# Nanobody substitutions against an Anaerostipes HPt domain

The target is an HPt (histidine phosphotransfer) domain-containing protein from Anaerostipes, and the sequence used may be just one domain of it. The site is mostly helical, with exposed hydrophobic side chains among polar and charged ones.

Target: MNLEDFYRGRGEDYPVIIGRFMGNENLLKKFVKNFPDDPTYGRLCEAMEAKDWPQVEMSAHTLKGVAANLSFSKLFQASADLVSVIREQETEKADGLFSEVQKAYKEVVQGISGLD

Starting nanobody (VHH): QVQLVESGGGVVQPGRSLRLSCAASGSIENLFDMGWYRQAPGKQRELVASINIFIHFTNYADSVKGRFTISRDNSKNTMYLQMNSLKPEDTAVYYCYAEKIDPGSAGSLKISEYWGQGTQVTVSS

Co-folded model of the target and the binder:
Amino acid sequence: MNLEDFYRGRGEDYPVIIGRFMGNENLLKKFVKNFPDDPTYGRLCEAMEAKDWPQVEMSAHTLKGVAANLSFSKLFQASADLVSVIREQETEKADGLFSEVQKAYKEVVQGISGLD
Amino acid sequence: QVQLVESGGGVVQPGRSLRLSCAASGSIENLFDMGWYRQAPGKQRELVASINIFIHFTNYADSVKGRFTISRDNSKNTMYLQMNSLKPEDTAVYYCYAEKIDPGSAGSLKISEYWGQGTQVTVSS
């Protein structure tokens, strides 16, 4: 599966995305393929297990930003929702929203494994 | 709700250097991309350099590679453009640029663009 099919299969607007990278498909593919190695998701998981809400907020915010830069829209939205409930001190909702983050993260990583 | 203020433009001789600054303020949490555009008289605005803030990736137009360096001070929300070995062809108004991304309705994304006022760079003998 090539990079364009990867993004189109995810419902993303590839022309807009590649425009942000000045048409450099090889470079964008490098960052996409490296995304599973980004430690932020692991840090978020650890913070959630420890109920370290400041670290949950920080890690979810960073994951949100990485998802924005790589145009992973569902992961962006799920991460943003988690940040929001932590900031609003509605931490009883965090487990459900974290579940949505995990689901979106796994879908991205699975998609990347099929990327040439 | 996002303000971008450029500084550092001026008149210099060919071969000299300038450093432009762009300070971002306001609702800046969701800025995810920043950069510099330039527009010379009678020409279209062109992207010079940009930073993907969260993946820490920098992009350069071919015409400036090796001469210009973009950087960002995360603690000050300030972006810089170091312009070395300036040529008359670099004469332009330079604009600071930023993109902000927010959650949209029904899981969509909303991207907003912000621009500075521009700062003049003139390279002449």

All structures and binding effects here come from computer prediction, not from experiments. Numbering runs sequentially along each chain, not by an antibody scheme. Each step alters the nanobody and is compared with the baseline, the best design up to then.

## Step 1: I55R

I55R is expected to reduce affinity sharply. In CDR2, I55 rests against target F21, F31, N69 and L70 and makes a backbone hydrogen bond with N69. The arginine variant has no reliable pose, plausibly because a charge is costly to bury in such an oily patch.

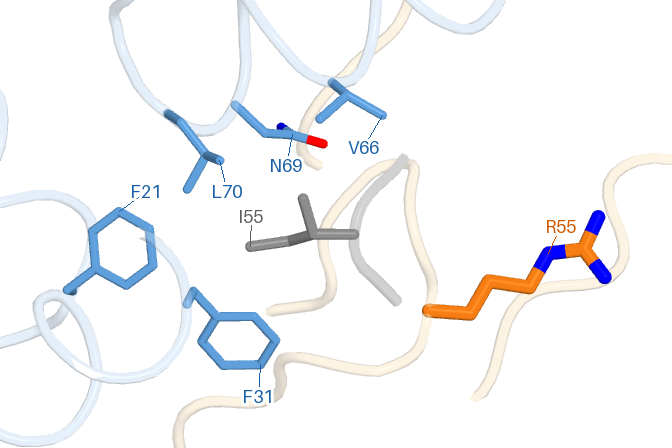
I55R laid onto the baseline pose, with the old side chain gray, the new one orange, and target F21, F31, V66, N69 and L70 blue. Dashes in these pictures mark polar contacts in a single prediction; the text follows the consensus of the predictions, so the two can differ.

## Step 2: F32Y and F57M

With F32Y and F57M, the modelled interaction gets weaker. F32 in CDR1 lies against target R20 and A68, with a backbone hydrogen bond to N69, while F57 in CDR2 covers target F21, L27 and F31. The variant's placement is uncertain, and either the added hydroxyl or the flexible methionine could be responsible.

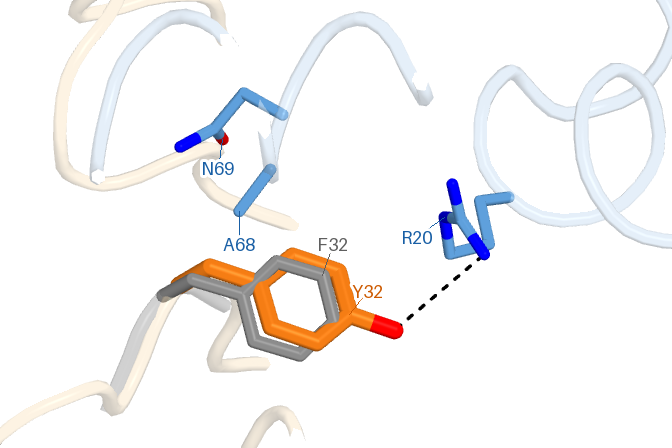
F32Y with target R20, A68 and N69.

## Step 3: I55L and I111M

Together, I55L and I111M are expected to reduce affinity. Leucine keeps position 55 hydrophobic but moves its branch point, and I111 in CDR3 only grazes target R20. That makes position 55 the likelier cause, though the substitutions are not separated and no dependable pose emerges.

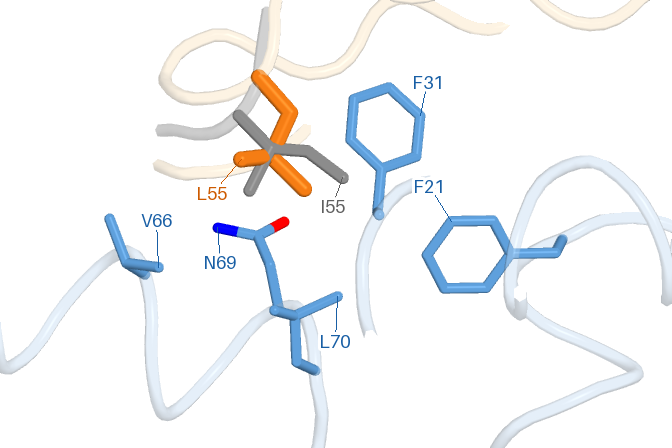
I55L with target F21, F31, V66, N69 and L70.

## Step 4: E99Q

E99Q makes the modelled interaction much weaker. E99 in CDR3 forms a salt bridge with target R20, and glutamine offers a similar shape without the charge. The variant cannot be placed with confidence, but the loss suggests that the charge matters.

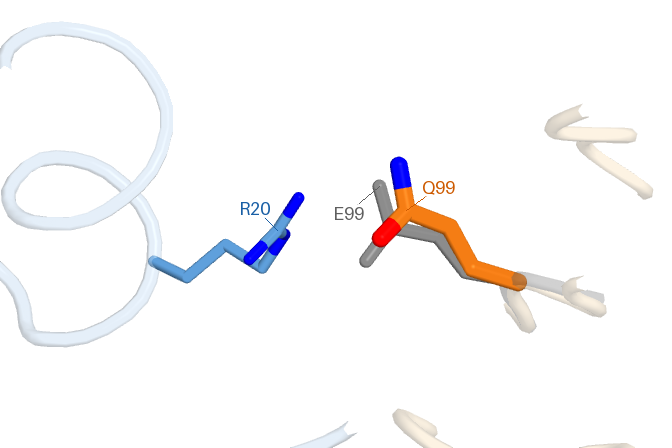
E99Q laid onto the baseline pose, beside target R20.

## Step 5: I55M

A large drop in affinity is predicted for I55M. Methionine is hydrophobic, yet no convincing pose remains. The patch around target F21, F31 and L70 seems to need isoleucine's compact, branched shape as well as its oiliness.

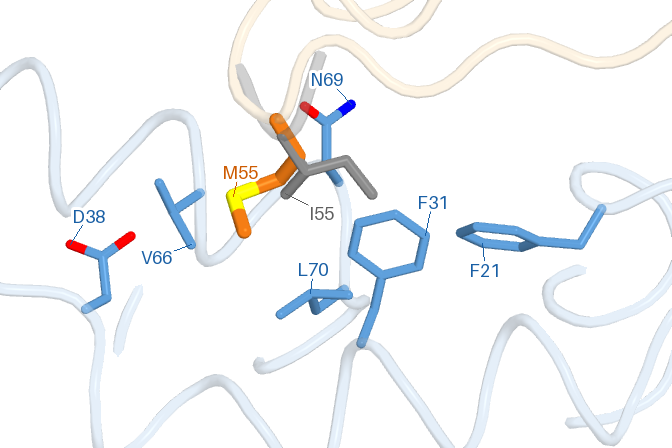
I55M laid onto the baseline pose, with target F21, F31, D38, V66, N69 and L70.

## Step 6: F32W and S108L

The modelled interaction gets far weaker with F32W and S108L. Tryptophan may be too bulky for F32's place by target R20 and A68, while leucine enlarges a CDR3 residue that only brushes target Q77. With an unreliable pose, neither can be singled out.

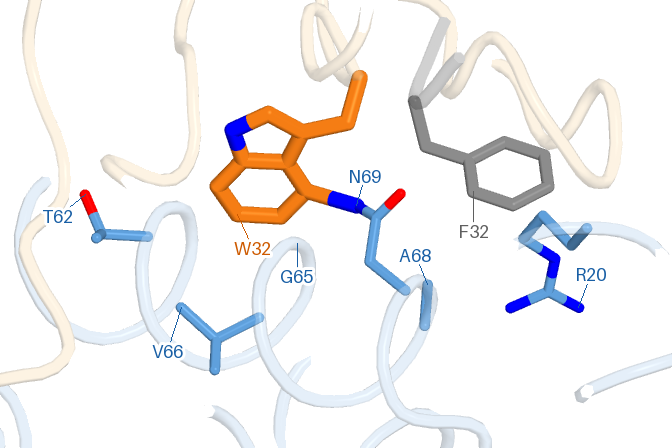
F32W with target R20, T62, G65, V66, A68 and N69.

## Step 7: F57L

F57L is expected to enhance affinity greatly. Leucine touches the same target residues as phenylalanine, F21, L27 and F31, so the contacts alone do not explain the gain. A smaller, branched side chain may simply nestle better between the target's rings. F57L enters the baseline.

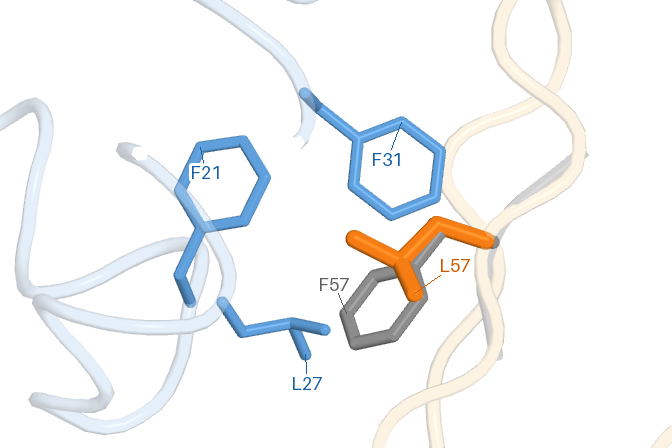
F57L with target F21, L27 and F31.

## Step 8: S50G and L57T

Combining S50G with L57T is expected to reduce affinity substantially. S50 in CDR2 barely reaches target R20 and M22, but glycine could loosen its strand. Threonine is shorter and more polar than leucine, probably a poorer cover for target F21, L27 and F31. The pose is doubtful, and either substitution may contribute.

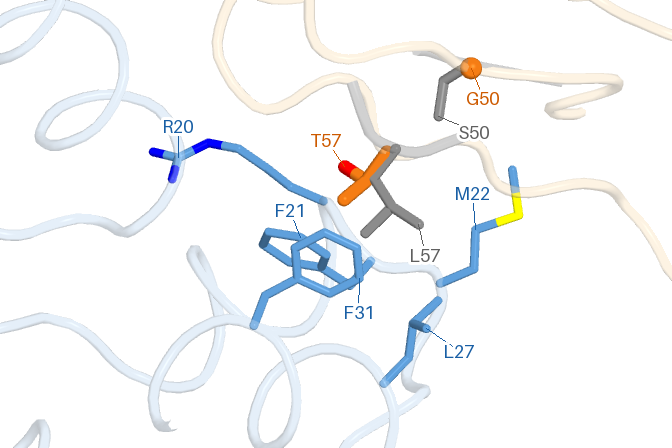
L57T and S50G laid onto the baseline pose, with target R20, F21, M22, L27 and F31.

## Step 9: N30D and L109M

With N30D and L109M, the modelled interaction gets stronger. In CDR1, N30's hydrogen bond to target K64 becomes a salt bridge from D30, which also hydrogen-bonds to target H61. In CDR3, M109 lies on target S73 and F76, as leucine did. The new charge pair is an appealing explanation, but it is not tested alone. Both substitutions are carried forward.

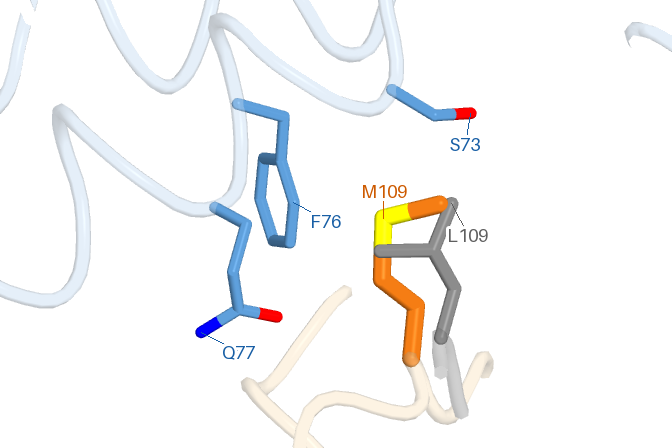
L109M with target S73, F76 and Q77.

## Step 10: P103S

P103S leaves predicted affinity essentially unchanged. In the current baseline, this CDR3 proline leans on target A80, whereas serine makes no consistent contact. That suggests the proline's contact contributes little. The baseline keeps P103.

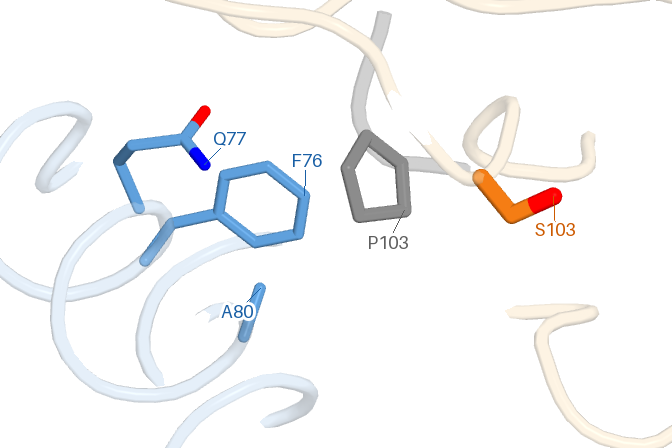
P103S with target F76, Q77 and A80.

## Step 11: L57R

L57R is expected to reduce affinity by a wide margin. It puts a long, charged side chain where leucine meets target F21, L27 and F31, and no trustworthy pose results. These hydrophobic residues presumably cannot compensate arginine for the water it would lose.

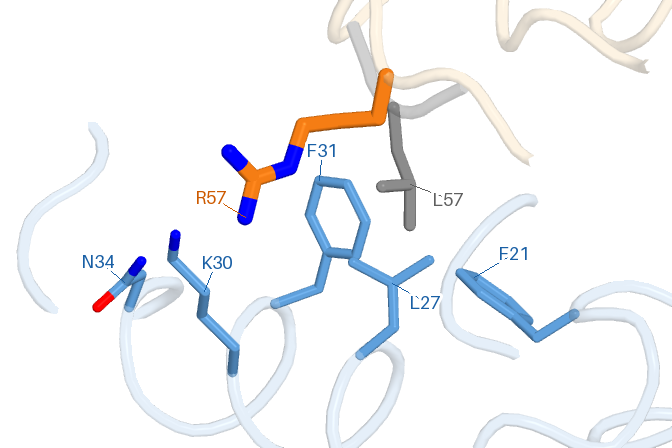
L57R with target F21, L27, K30, F31 and N34.

## Step 12: I55T

The modelled interaction gets much weaker with I55T. Baseline I55 contacts target F21, F31, V66, N69 and L70. Threonine branches at the same carbon but is smaller and carries a hydroxyl, so branching alone appears insufficient. Its own pose is uncertain.

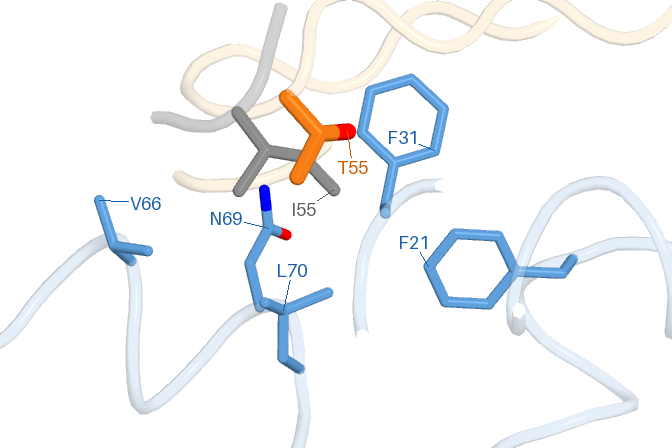
I55T with target F21, F31, V66, N69 and L70.

## Step 13: I53L and L57Y

Lower affinity is predicted for I53L with L57Y. Position 53 in CDR2 only skims target N69 with either side chain. Y57 still meets target F21, L27 and F31, but the nanobody's N52 loses touch with target N69, and its I55 with target V66. The larger ring may nudge CDR2 out of place, although I53L could also contribute.

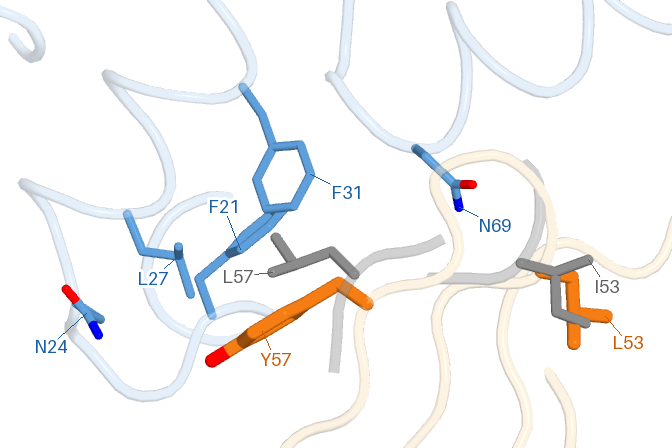
L57Y and I53L with target F21, N24, L27, F31 and N69.

## Step 14: N52R and D102R

N52R and D102R together weaken the modelled interaction. N52 in CDR2 rests on target F21 and N69. R52 leaves F21 and hydrogen-bonds to the backbone of target R20, bringing two positive charges close. Position 102 in CDR3 hardly touches target F76 either way.

Elsewhere, nanobody F32 gains contact with R20, and D33 and E99 form salt bridges to it that the current baseline lacks. Repulsion may outweigh these gains, though D102R's share is unknown.

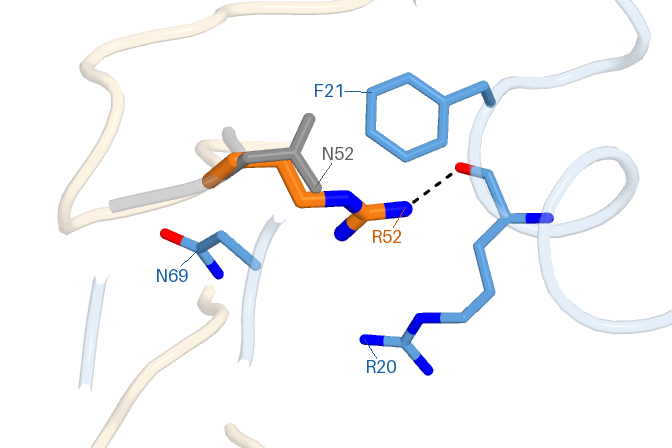
N52R with target R20, F21 and N69.

## Step 15: I55N

I55N is expected to reduce affinity severely. Asparagine sets a polar amide against target F21, F31, V66 and L70, and the variant finds no credible pose. This agrees with a position that needs both hydrophobicity and a close fit.

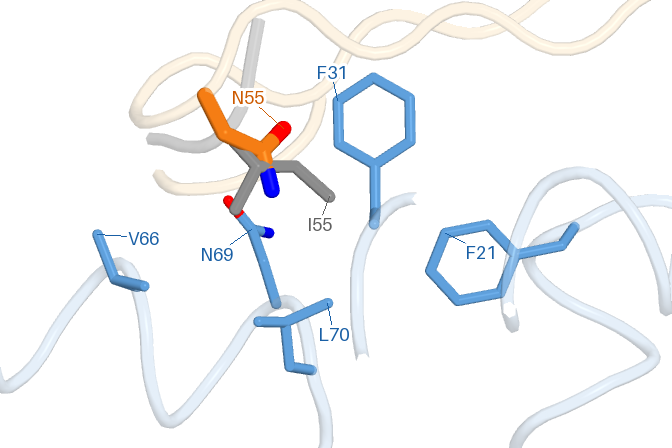
I55N laid onto the baseline pose, with target F21, F31, V66, N69 and L70.

## Step 16: N59E

With N59E, the modelled interaction gets far weaker. N59 in CDR2 touches target F21 and M22, while glutamate shifts to M22 and L27. Nanobody D33 also loses its hydrogen bond to target N69. A likely reason is that the new charge has no partner among these nonpolar neighbours.

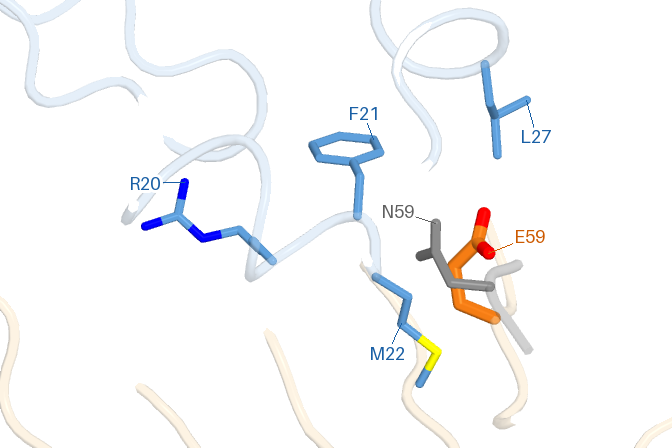
N59E with target R20, F21, M22 and L27.

## Step 17: I101A

I101A is expected to enhance affinity considerably. In CDR3, I101 touches target A68 and F76, and alanine keeps only F76. Nanobody N52 also loses contact with target N69, but F32 regains its contact with target R20, and E99 its salt bridge to that arginine. Removing bulk may let the loops settle better around R20. I101A joins the baseline.

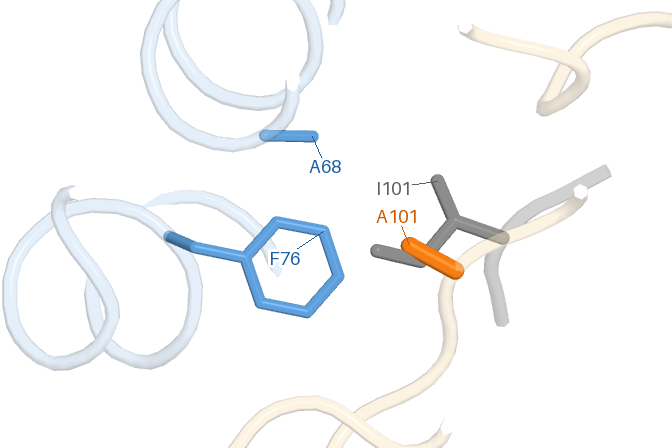
I101A with target A68 and F76.

## Step 18: N52L

N52L makes the modelled interaction much weaker. Leucine touches target F21, as asparagine does, and nanobody G104 gains a backbone hydrogen bond to target Q77. However, the nanobody's D33 loses its hydrogen bond to target N69, and its I55 loses contact with target L70. Asparagine may help hold this region in shape.

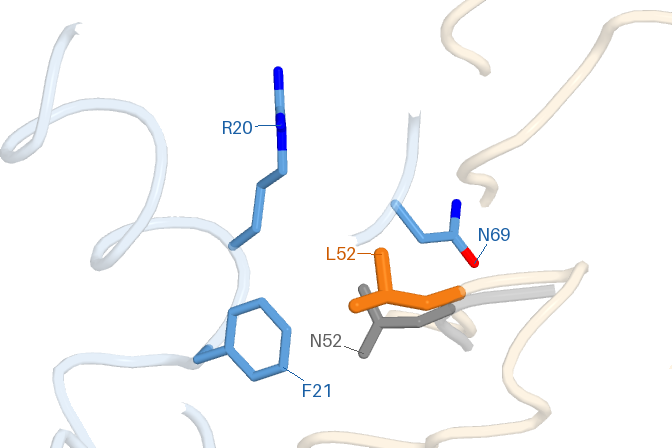
N52L with target R20, F21 and N69.

## The resulting design

The best design carries N30D, F57L, I101A and L109M. Its predicted affinity is far above that of the starting nanobody, and its interface is modelled with confidence.

Final sequence: QVQLVESGGGVVQPGRSLRLSCAASGSIEDLFDMGWYRQAPGKQRELVASINIFIHLTNYADSVKGRFTISRDNSKNTMYLQMNSLKPEDTAVYYCYAEKADPGSAGSMKISEYWGQGTQVTVSS

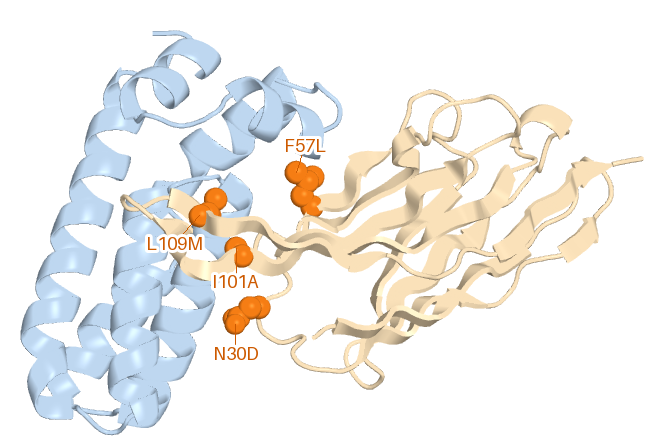
The whole final complex, with the target pale blue, the nanobody pale orange, and side chains that differ from the start as orange spheres.

## What this target wants

The predictions favor well-fitted aliphatic side chains on the target's hydrophobic patch: isoleucine at nanobody position 55, against F21, F31, V66 and L70, and leucine at 57, against F21, L27 and F31. Nanobody F32, F54 and I55 make backbone hydrogen bonds with target N69, and D33 hydrogen-bonds to it too.

Acidic residues are favored where they have a partner, with nanobody E99 facing target R20 and D30 facing K64. The untested E29 pairs similarly with target R87. Near target F76, the predictions prefer a small alanine at 101, accept methionine at 109, and tolerate serine at 103.

They argue against replacing I55, even with methionine, putting arginine at 57, neutralizing E99, or exchanging the asparagines at 52 and 59 for leucine and glutamate, respectively. Larger rings at 32, tyrosine or threonine at 57, and arginine at 52 also look unfavorable, though these appear only alongside other substitutions.